Student: The target is a bacterial phosphoesterase, with this sequence: MKLGVLADSHDHLDRLRRAVEAVRAREVTALIHAGDFVSPFSIPLLGEAGTPVFGVCGNNDGERVGLKARFAEIGGQLWEHPLDVEIQGRRLLVLHEPFGLDGLVAAGTWSAIVYGHTHQVDYRLGSTVVLNPGEVCGWVTGRPTAAVLDLETGEAEILDLS

The starting minibinder is: SFEYLHSQVMQELSKARLDTPEKIRNFAEKAYEILKDVVTPERFKDSAEQLVLAYMYYMKESDELVDEVKRAFDEYYEELKALQ

The two are predicted to dock like this:
């Protein structure tokens, strides 16, 4: 079970296109976006992954009605709160802001926790995998990235979108 | 903050009809006036251009108009650099 994992795309169309292409080339079975899309304009591009698409709203996602409508049009799901789901026996938590992250890891409840917000790649292999894929947009760090997470092994690949 | 001002640029974009070089240029100038206190000309060009491209993708605008937008932002960016 390989997941495409994106965050903090901030309407950067060209880099979002590269992200979707890169994760699709890795034969991912679902696409996760951990928030900060910002406008609804680029959401149809997420549908080009050709997989189920799941998103959570970030702190800059104020166009909630438009975002929900565009997600519905691509057959995806957008959550205004952390997404907590089970995929083939593996429990996944997706949040944007990593409030209480150390406690969530210590609880041992999830196979993986995905988050965004900081724009920094963070990958920690363990009984609970922690993953921030970095920022698709590249505007804060100068390093635009996405990730692929294998939920069964906990292994992640960071993809450079430059 | 940048995010607030960027959302104001998005609002102006939704009102704009970017179907001529003059309208595209006028929009680029307006967007810069909104963002100039929080971005460099380089960051402005990249961020504002990408927002417009996302909008045009959403509206399914023609490749020809997309190329005109890219050219207009390149030209305006060169003018902004020359003022520094």
């Amino acid at each position: 079970m390989k997941l495409g994992v994106l965050a903090d795309s901030h309407d950067h169309l060209d880099r979002l296109r590269r992200a979707v292409e890169a994760v699709r080339a890795r034969e991912v079975t679902a696409l996760i976006h951990a928030g900060d899309f910002v406008s609804p304009f680029s959401i149809p591009l997420l549908g080009e992954a050709g997989t189920p698409v799941f998103g959570v709203c970030g702190n800059n996602d104020g166009e909630r009605v438009g975002l929900k409508a565009r997600f519905a049009e691509i057959g995806g799901q957008l959550w205004e709160h952390p997404l907590d789901v089970e995929i083939q026996g593996r429990r996944l938590l997706v949040l944007h802001e990593p409030f209480g992250l150390d406690g969530l890891v210590a609880a041992g409840t999830w196979s993986a926790i995905v988050y965004g917000h900081t724009h920094q790649v963070d990958y920690r292999l363990g009984s609970t995998v922690v993953l921030n894929p970095g920022e698709v947009c590249g505007w804060v760090t100068g390093r635009p990235t996405a990730a692929v997470l294998d939920l069964e092994t906990g292994e992640a690949e960071i993809l450079d979108l430059s | 903050s940048f995010e607030y001002l960027h959302s104001q640029v998005m609002q102006e974009l939704s009102k704009a009809r970017l179907d001529t070089p003059e309208k595209i240029r006028n929009f680029a100038e307006k967007a810069y006036e909104i963002l100039k206190d929080v971005v460099t000309p380089e960051r402005f060009k990249d961020s504002a251009e990408q927002l417009v491209l996302a909008y045009m993708y959403y509206m399914k605008e023609s490749d020809e108009l997309v190329d005109e937008v890219k050219r207009a932002f390149d030209e305006y960016y060169e003018e902004l650099k020359a003022l520094q």

Tutor: All the structures and binding outcomes here are computational estimates, and none has been measured.

Student: In the first trial, does the binder still hold onto the target as well after changing asparagine 26 to alanine?

Tutor: Yes, and it is predicted to hold on better. Position 26, in the binder's second helix, makes no lasting contact with the target as either residue, so the contacts don't explain the gain. This variant becomes the template, the best design so far, on which the next changes are made.

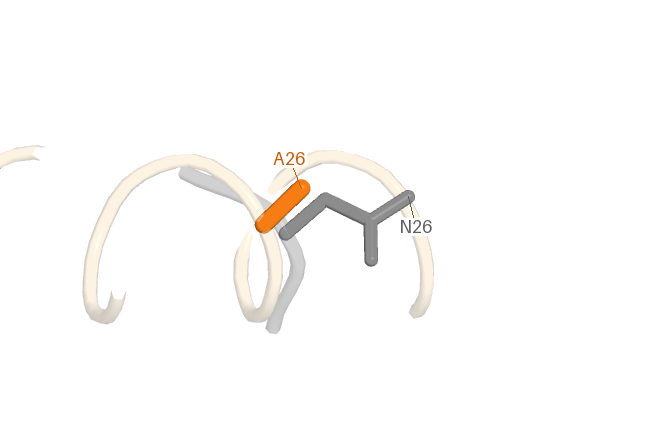
Asparagine 26 to alanine, with no target residue near enough to draw; close-ups show old side chains gray, new ones orange and target residues blue. Dashes in these pictures mark polar contacts in a single prediction; the discussion ignores those that don't recur across predictions.

Student: How would you characterise the effect of serine 14 to leucine, serine 47 to isoleucine and leucine 51 to methionine?

Tutor: Neutral: predicted binding is about the same. In the first helix, Leu14 reaches the target's Phe41, whereas serine had no regular partner. In the third, Ile47 lies against the target's Trp139 as serine did, while Met51 only grazes the target's Asp11, giving up leucine's packing with Asp11 and Phe41. Gains and losses may cancel, and the template stays.

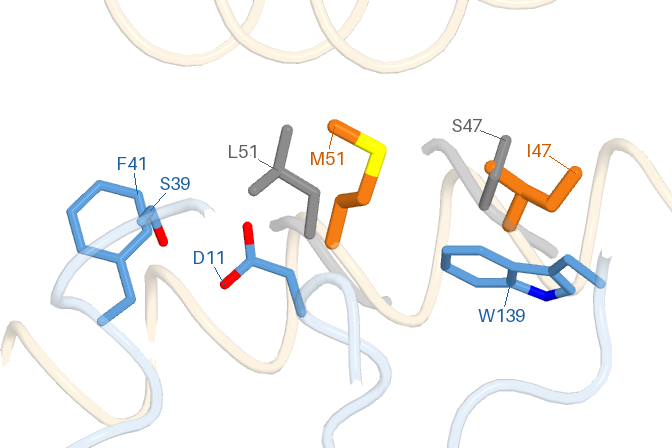
Leucine 51 to methionine and serine 47 to isoleucine, with target Asp11, Ser39, Phe41 and Trp139.

Student: Do serine 47 to isoleucine, leucine 51 to methionine and alanine 54 to leucine make this a weaker binder?

Tutor: Yes, far weaker in the prediction. In the template, Ser47 meets the target's Trp139, Leu51 its Asp11 and Phe41, and Ala54 its Leu13. The variant cannot be placed reliably on the target, so there are no new contacts to show which change is responsible.

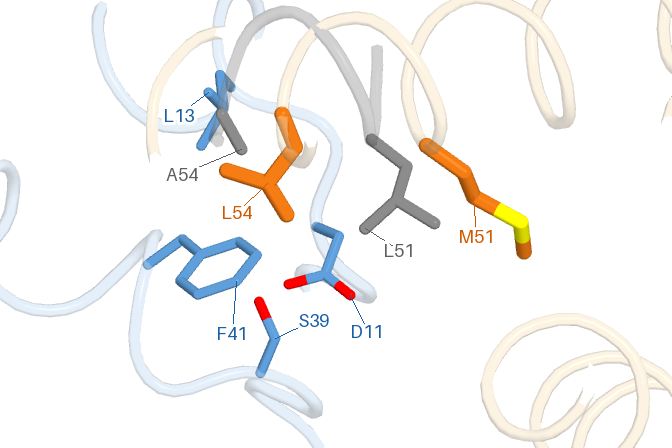
Alanine 54 to leucine and leucine 51 to methionine, with target Asp11, Leu13, Ser39 and Phe41.

Student: Does alanine 54 to leucine alone improve recognition of the target?

Tutor: No, predicted recognition worsens sharply, again without a trustworthy bound structure. Alanine's methyl group rests on the target's Leu13, and the bulkier leucine may not fit there with the binder's other residues as they now stand.

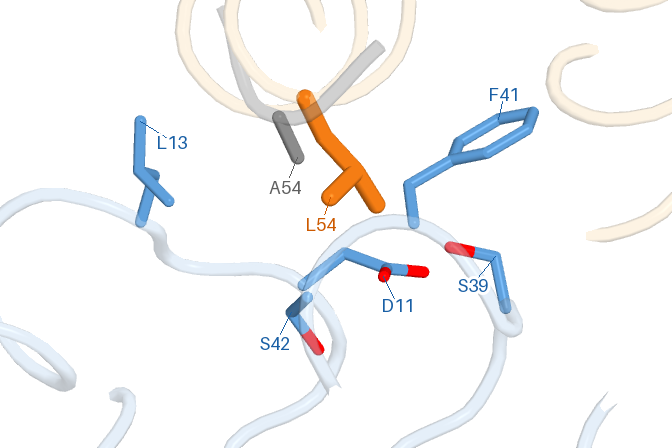
Alanine 54 to leucine, overlaid on the earlier pose, with target Asp11, Leu13, Phe41 and Ser42.

Student: With serine 14 to leucine, leucine 51 to methionine and alanine 54 to leucine, does the binder hold on as well as before?

Tutor: Yes, and it is predicted to hold on far better. Leu54 keeps alanine's contact with the target's Leu13 and extends to its Asp11, Phe41 and Ser42. Leu14 also covers Phe41, a good nonpolar partner for leucine, while Met51 just brushes Asp11.

Leucine 54 therefore depends on its company. Met51 may make room for it, but that pair fared badly alongside Ile47 and Ser14, which suggests Leu14 matters too. All three changes enter the template.

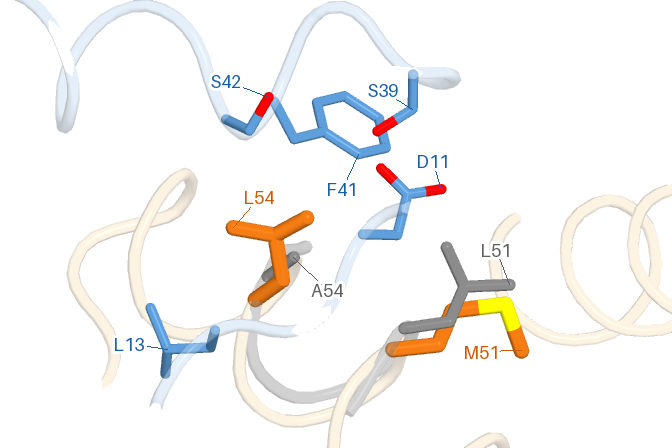
Alanine 54 to leucine and leucine 51 to methionine, with target Asp11, Leu13, Phe41 and Ser42.

Student: What is the effect of glutamate 3 to aspartate, aspartate 46 to glutamate and methionine 51 to tryptophan?

Tutor: Very unfavourable: predicted binding suffers badly. The template's Glu3 touches the target's Asn60, and Asp46 hydrogen-bonds to the target's His12 and Trp139 and forms a salt bridge with its Arg15. Swapping the acids preserves charge but alters reach, and tryptophan may crowd position 51. Without a dependable model of the complex, these remain guesses.

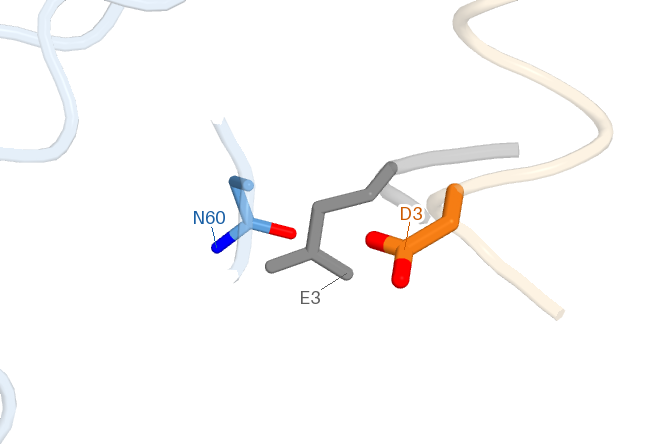
Glutamate 3 to aspartate, overlaid on the earlier pose, with target Asn60.

Student: Is the binder weaker with leucine 14 to glutamate, arginine 43 to histidine and glutamine 50 to aspartate?

Tutor: Yes, it is expected to be much weaker, and its placement is uncertain. In the template, Leu14 covers the target's Phe41, Arg43 engages its Trp139, and Gln50 hydrogen-bonds to its His12, its Asp14 and the backbone of its Leu13 and Asp14. Aspartate is shorter, lacks glutamine's hydrogen-bond donor and could repel Asp14, while glutamate would put charge against Phe41. Any of the changes could contribute.

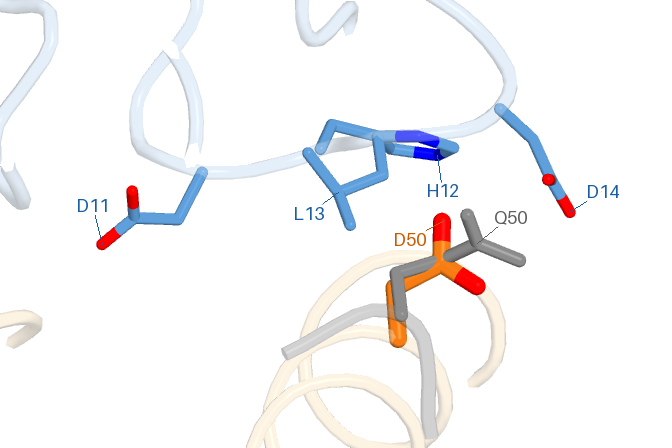
Glutamine 50 to aspartate, with target Asp11, His12, Leu13 and Asp14.

Student: Do serine 47 to isoleucine, valine 69 to alanine and leucine 83 to arginine confer better recognition?

Tutor: Yes, predicted recognition improves. Ile47 offers the target's Trp139 more nonpolar surface than serine did, and the binder's Gln50 now leans on that ring too. The binder's Met10 trades the target's Phe41 for Val38 and Glu63, while Asp46 loses its bond to the target's His12. Positions 69 and 83, in the fourth helix, have no persistent target contact before or after. Ile47 is a plausible cause but isn't isolated, and all three join the template.

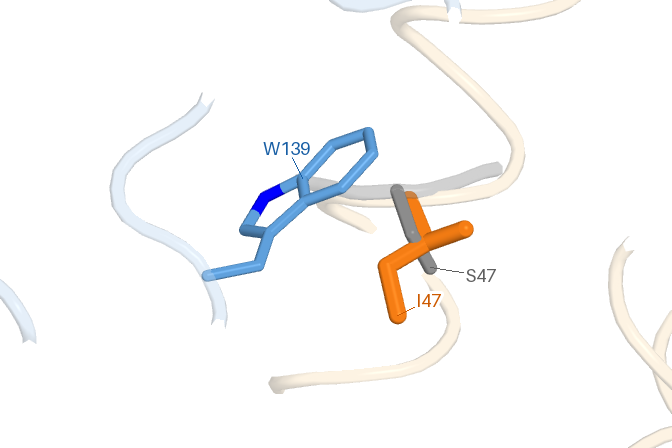
Serine 47 to isoleucine, with target Trp139.

Student: Does it hold on as well with leucine 14 to phenylalanine, aspartate 46 to glutamate and isoleucine 47 to serine?

Tutor: No, it is predicted to hold on far less well, with no clear binding arrangement. Leu14 sits against the target's Phe41 and Glu63, where a rigid ring may be too large. Asp46 and Ile47 both engage the target's Trp139, so lengthening one and shrinking the other could loosen that grip.

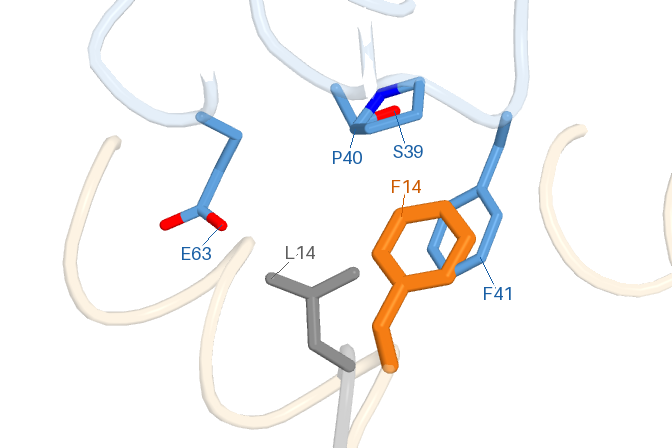
Leucine 14 to phenylalanine, overlaid on the earlier pose, with target Ser39, Pro40, Phe41 and Glu63.

Student: Characterise the effect of glutamine 11 to leucine, methionine 51 to leucine and leucine 54 to alanine.

Tutor: Strongly unfavourable: computed binding suffers. Ala54 retains only the target's Leu13, letting go of Asp11, Phe41 and Ser42. Leu11 cannot make glutamine's hydrogen bond to the target's Glu63, and the binder's Met10 and Leu14 lose touch with that residue too. Leu51 settles against Asp11, apparently without making up the difference.

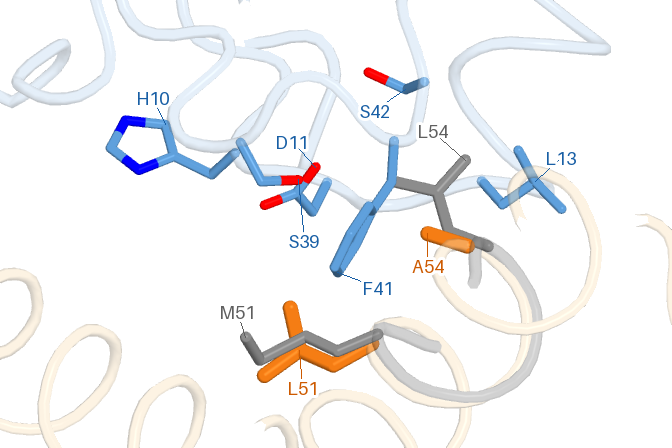
Leucine 54 to alanine and methionine 51 to leucine, with target Asp11, Leu13, Phe41 and Ser42.

Student: Does isoleucine 47 to methionine make the binder weaker?

Tutor: Yes, far weaker by prediction. Methionine still touches the target's Trp139, and the binder's Asp46 regains its bond to the target's His12. In the first helix, however, Met10 loses the target's Ser39 and Glu63, and Gln11 loses its bond to Glu63. Perhaps branched isoleucine seats the binder in a way that long, flexible methionine does not.

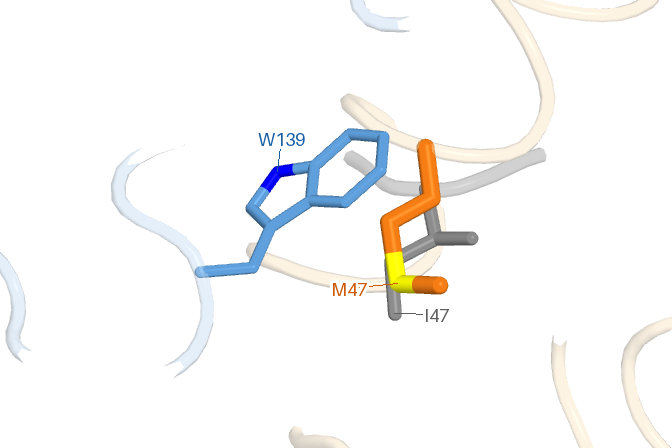
Isoleucine 47 to methionine, with target Trp139.

Student: Is recognition improved by alanine 26 to asparagine, arginine 43 to glutamine and methionine 51 to alanine?

Tutor: Yes, modelled recognition improves. Gln43 gives up arginine's packing and backbone hydrogen bond at the target's Trp139, Ala51 drops a marginal touch on its Asp11, and the restored Asn26 has no regular partner. Yet the first helix gains contacts: Phe2 with the target's Val140, His6 with its Trp139 and Met10 with its Asp11, although Met10 and Gln11 loosen from its Glu63. Smaller side chains at 43 and 51 may let that helix settle differently. The template takes all three changes.

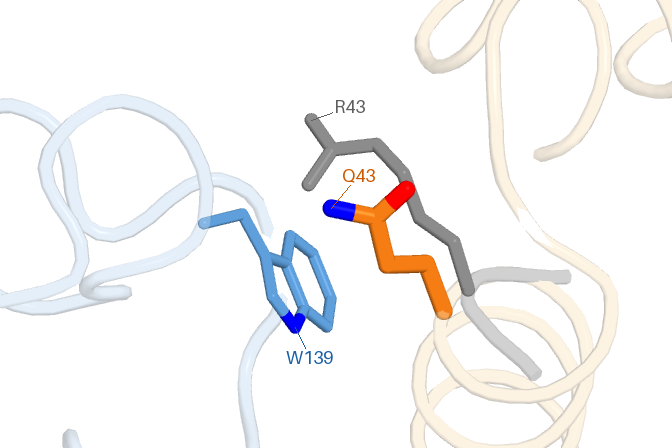
Arginine 43 to glutamine, with target Trp139.

Student: Does the binder keep its hold with glutamate 3 to glutamine, glutamine 50 to leucine and tyrosine 58 to isoleucine?

Tutor: No, its predicted hold is far poorer, and no convincing complex emerges. Leucine cannot reproduce Gln50's hydrogen bonds around the target's His12 and Asp14. Isoleucine probably cannot span the target's Phe41, Pro44 and Arg70 as Tyr58 does. Glu3's contact with the target's His10 may also be disturbed, so the cause stays unresolved.

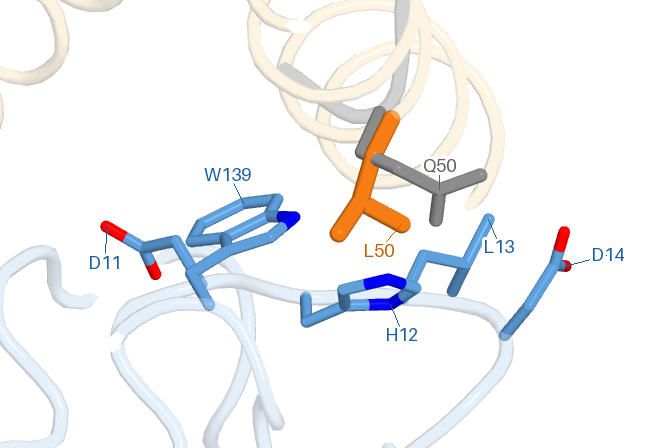
Glutamine 50 to leucine, overlaid on the earlier pose, with target His12, Leu13, Asp14 and Trp139.

Student: How do methionine 10 to tyrosine, glutamine 11 to histidine and leucine 54 to valine affect binding?

Tutor: Unfavourably: predicted binding drops steeply. Tyr10 keeps the target's Ser39 but loses methionine's contacts with Asp11 and Val38, and His11 loses a faint touch on the target's Glu63. Val54 has the same partners as leucine, though it may fill the space less well. The binder's Leu14 also leaves the target's Phe41 and Glu63, and Asp46 loses its bond to the target's Trp139, suggesting a wider disturbance.

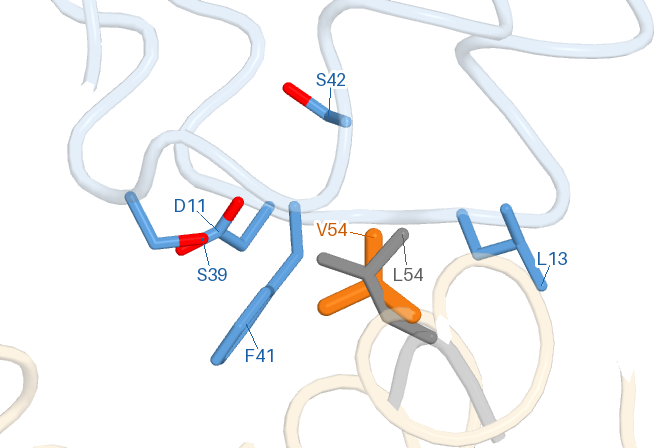
Leucine 54 to valine, with target Asp11, Leu13, Phe41 and Ser42.

Student: Do leucine 53 to alanine, tyrosine 55 to histidine and tyrosine 57 to phenylalanine weaken the binder?

Tutor: Yes, it is computed to be much weaker. Tyr57 lies across the target's Leu13, Pro44 and Leu45 and hydrogen-bonds to its Glu48 and the Leu45 backbone. Phe57 keeps none of this, suggesting that the hydroxyl anchors the ring. His55 also loses tyrosine's contact with the target's Phe41, so the blame may be shared. Position 53 only skims the target's Leu13 either way.

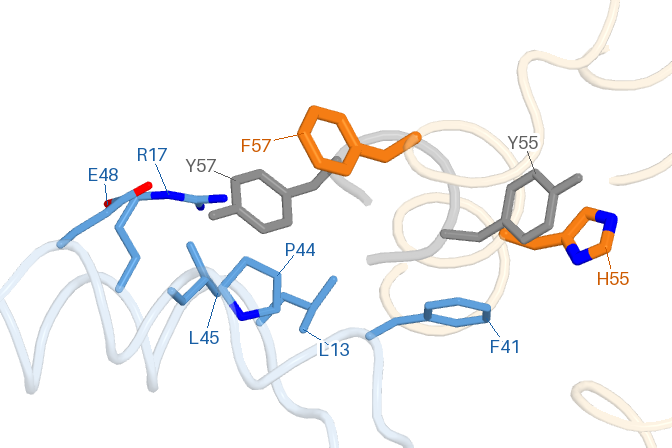
Tyrosine 57 to phenylalanine and tyrosine 55 to histidine, with target Leu13, Phe41, Pro44, Leu45 and Glu48.

Student: Does recognition improve with the binder's histidine 6 to leucine, leucine 13 to phenylalanine and glutamine 50 to histidine?

Tutor: No, predicted recognition is far worse, and the binding geometry is unresolved. Leucine cannot supply His6's hydrogen bond to the backbone of the target's His10. The binder's Leu13 rests on the target's Phe41, where phenylalanine might crowd. Histidine at 50 is polar, but its ring may not match the reach of glutamine's amide toward the target's His12 and Asp14.

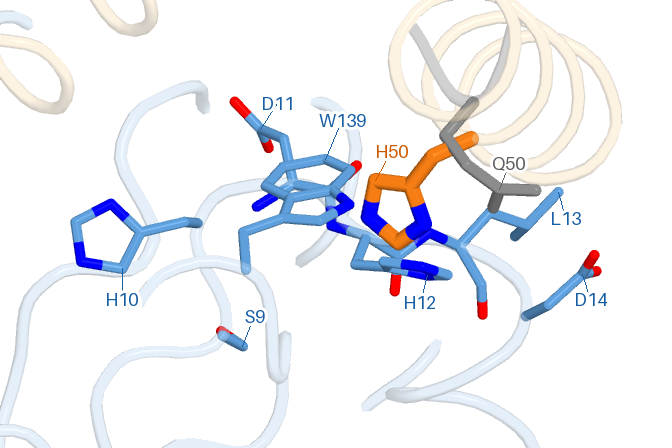
Glutamine 50 to histidine, overlaid on the earlier pose, with target His12, Leu13, Asp14 and Trp139.

Student: With phenylalanine 2 to asparagine, glutamate 3 to methionine and tyrosine 57 to glutamate, does it hold on as before?

Tutor: No, it is expected to hold on far less well, and it finds no reliable position. Asparagine removes the ring that Phe2 sets against the target's Trp139 and Val140, and methionine replaces Glu3 beside its His10. Glutamate at 57 would bring negative charge to a nonpolar patch beside the target's Glu48, a likely mismatch.

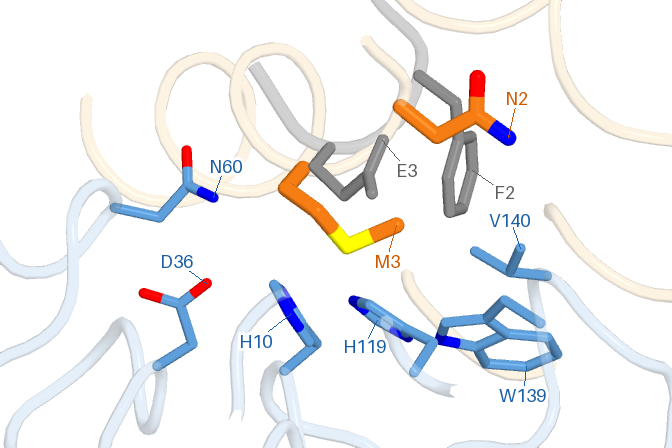
Glutamate 3 to methionine and phenylalanine 2 to asparagine, with target His10, His119, Trp139 and Val140.

Student: What effect do glutamate 3 to tyrosine, aspartate 46 to phenylalanine and isoleucine 47 to valine have?

Tutor: A very unfavourable one on predicted binding. Tyr3 keeps the target's His10 and adds its His119 and Val140, while Phe46 and Val47 both touch its Trp139. However, Asp46's hydrogen bond to Trp139 is gone, as is the contact between the binder's His6 and that ring. Those losses may outweigh the added packing, though the contacts don't fully explain so large a drop.

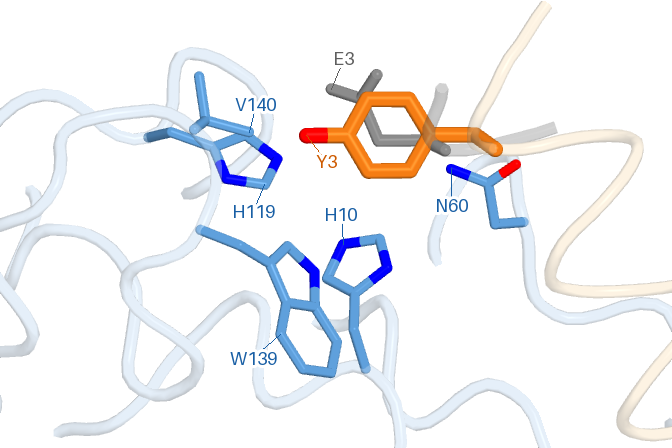
Glutamate 3 to tyrosine, with target His10, Asn60, His119, Trp139 and Val140.

Student: Which design is best overall?

Tutor: The template from the twelfth trial, predicted to bind far better than the start, with a confidently modelled interface. It carries Leu14, Gln43, Ile47, Ala51, Leu54, Ala69 and Arg83: SFEYLHSQVMQELLKARLDTPEKIRNFAEKAYEILKDVVTPEQFKDIAEQAVLLYMYYMKESDELVDEAKRAFDEYYEELKARQ

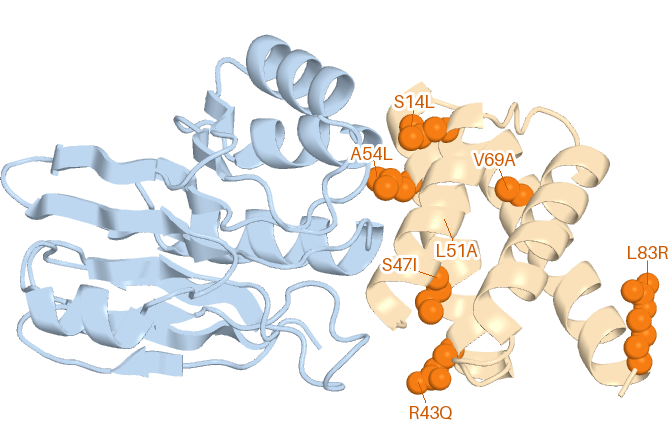
The final complex, with the target pale blue, the binder pale orange and side chains that differ from the start as orange spheres.

Student: So what does this target want from a binder?

Tutor: The predictions favour nonpolar cover around the target's Phe41, supplied by the binder's Leu13, Leu14, Leu54, Tyr55 and Tyr58. Leu54 needs suitable neighbours, since it hurts alone and its gain comes with changes at 14 and 51. Position 51 itself can be small. Around the target's Trp139, they favour an aromatic Phe2, a hydrogen-bonding Asp46 and a branched Ile47. Nearby, His6 bonds to the target's His10 backbone, and flexible Met10 fits against its Asp11, Val38 and Ser39.

They also favour keeping the polar anchors: Gln50's amide at the target's His12 to Asp14, and Tyr57's hydroxyl at its Leu45 and Glu48. That evidence is less direct, because neither is changed alone. The predictions argue against methionine at 47 and, more tentatively, against acids at 14, 50 or 57, shrinking Leu54 once it fits, and trading hydrogen bonds for extra bulk.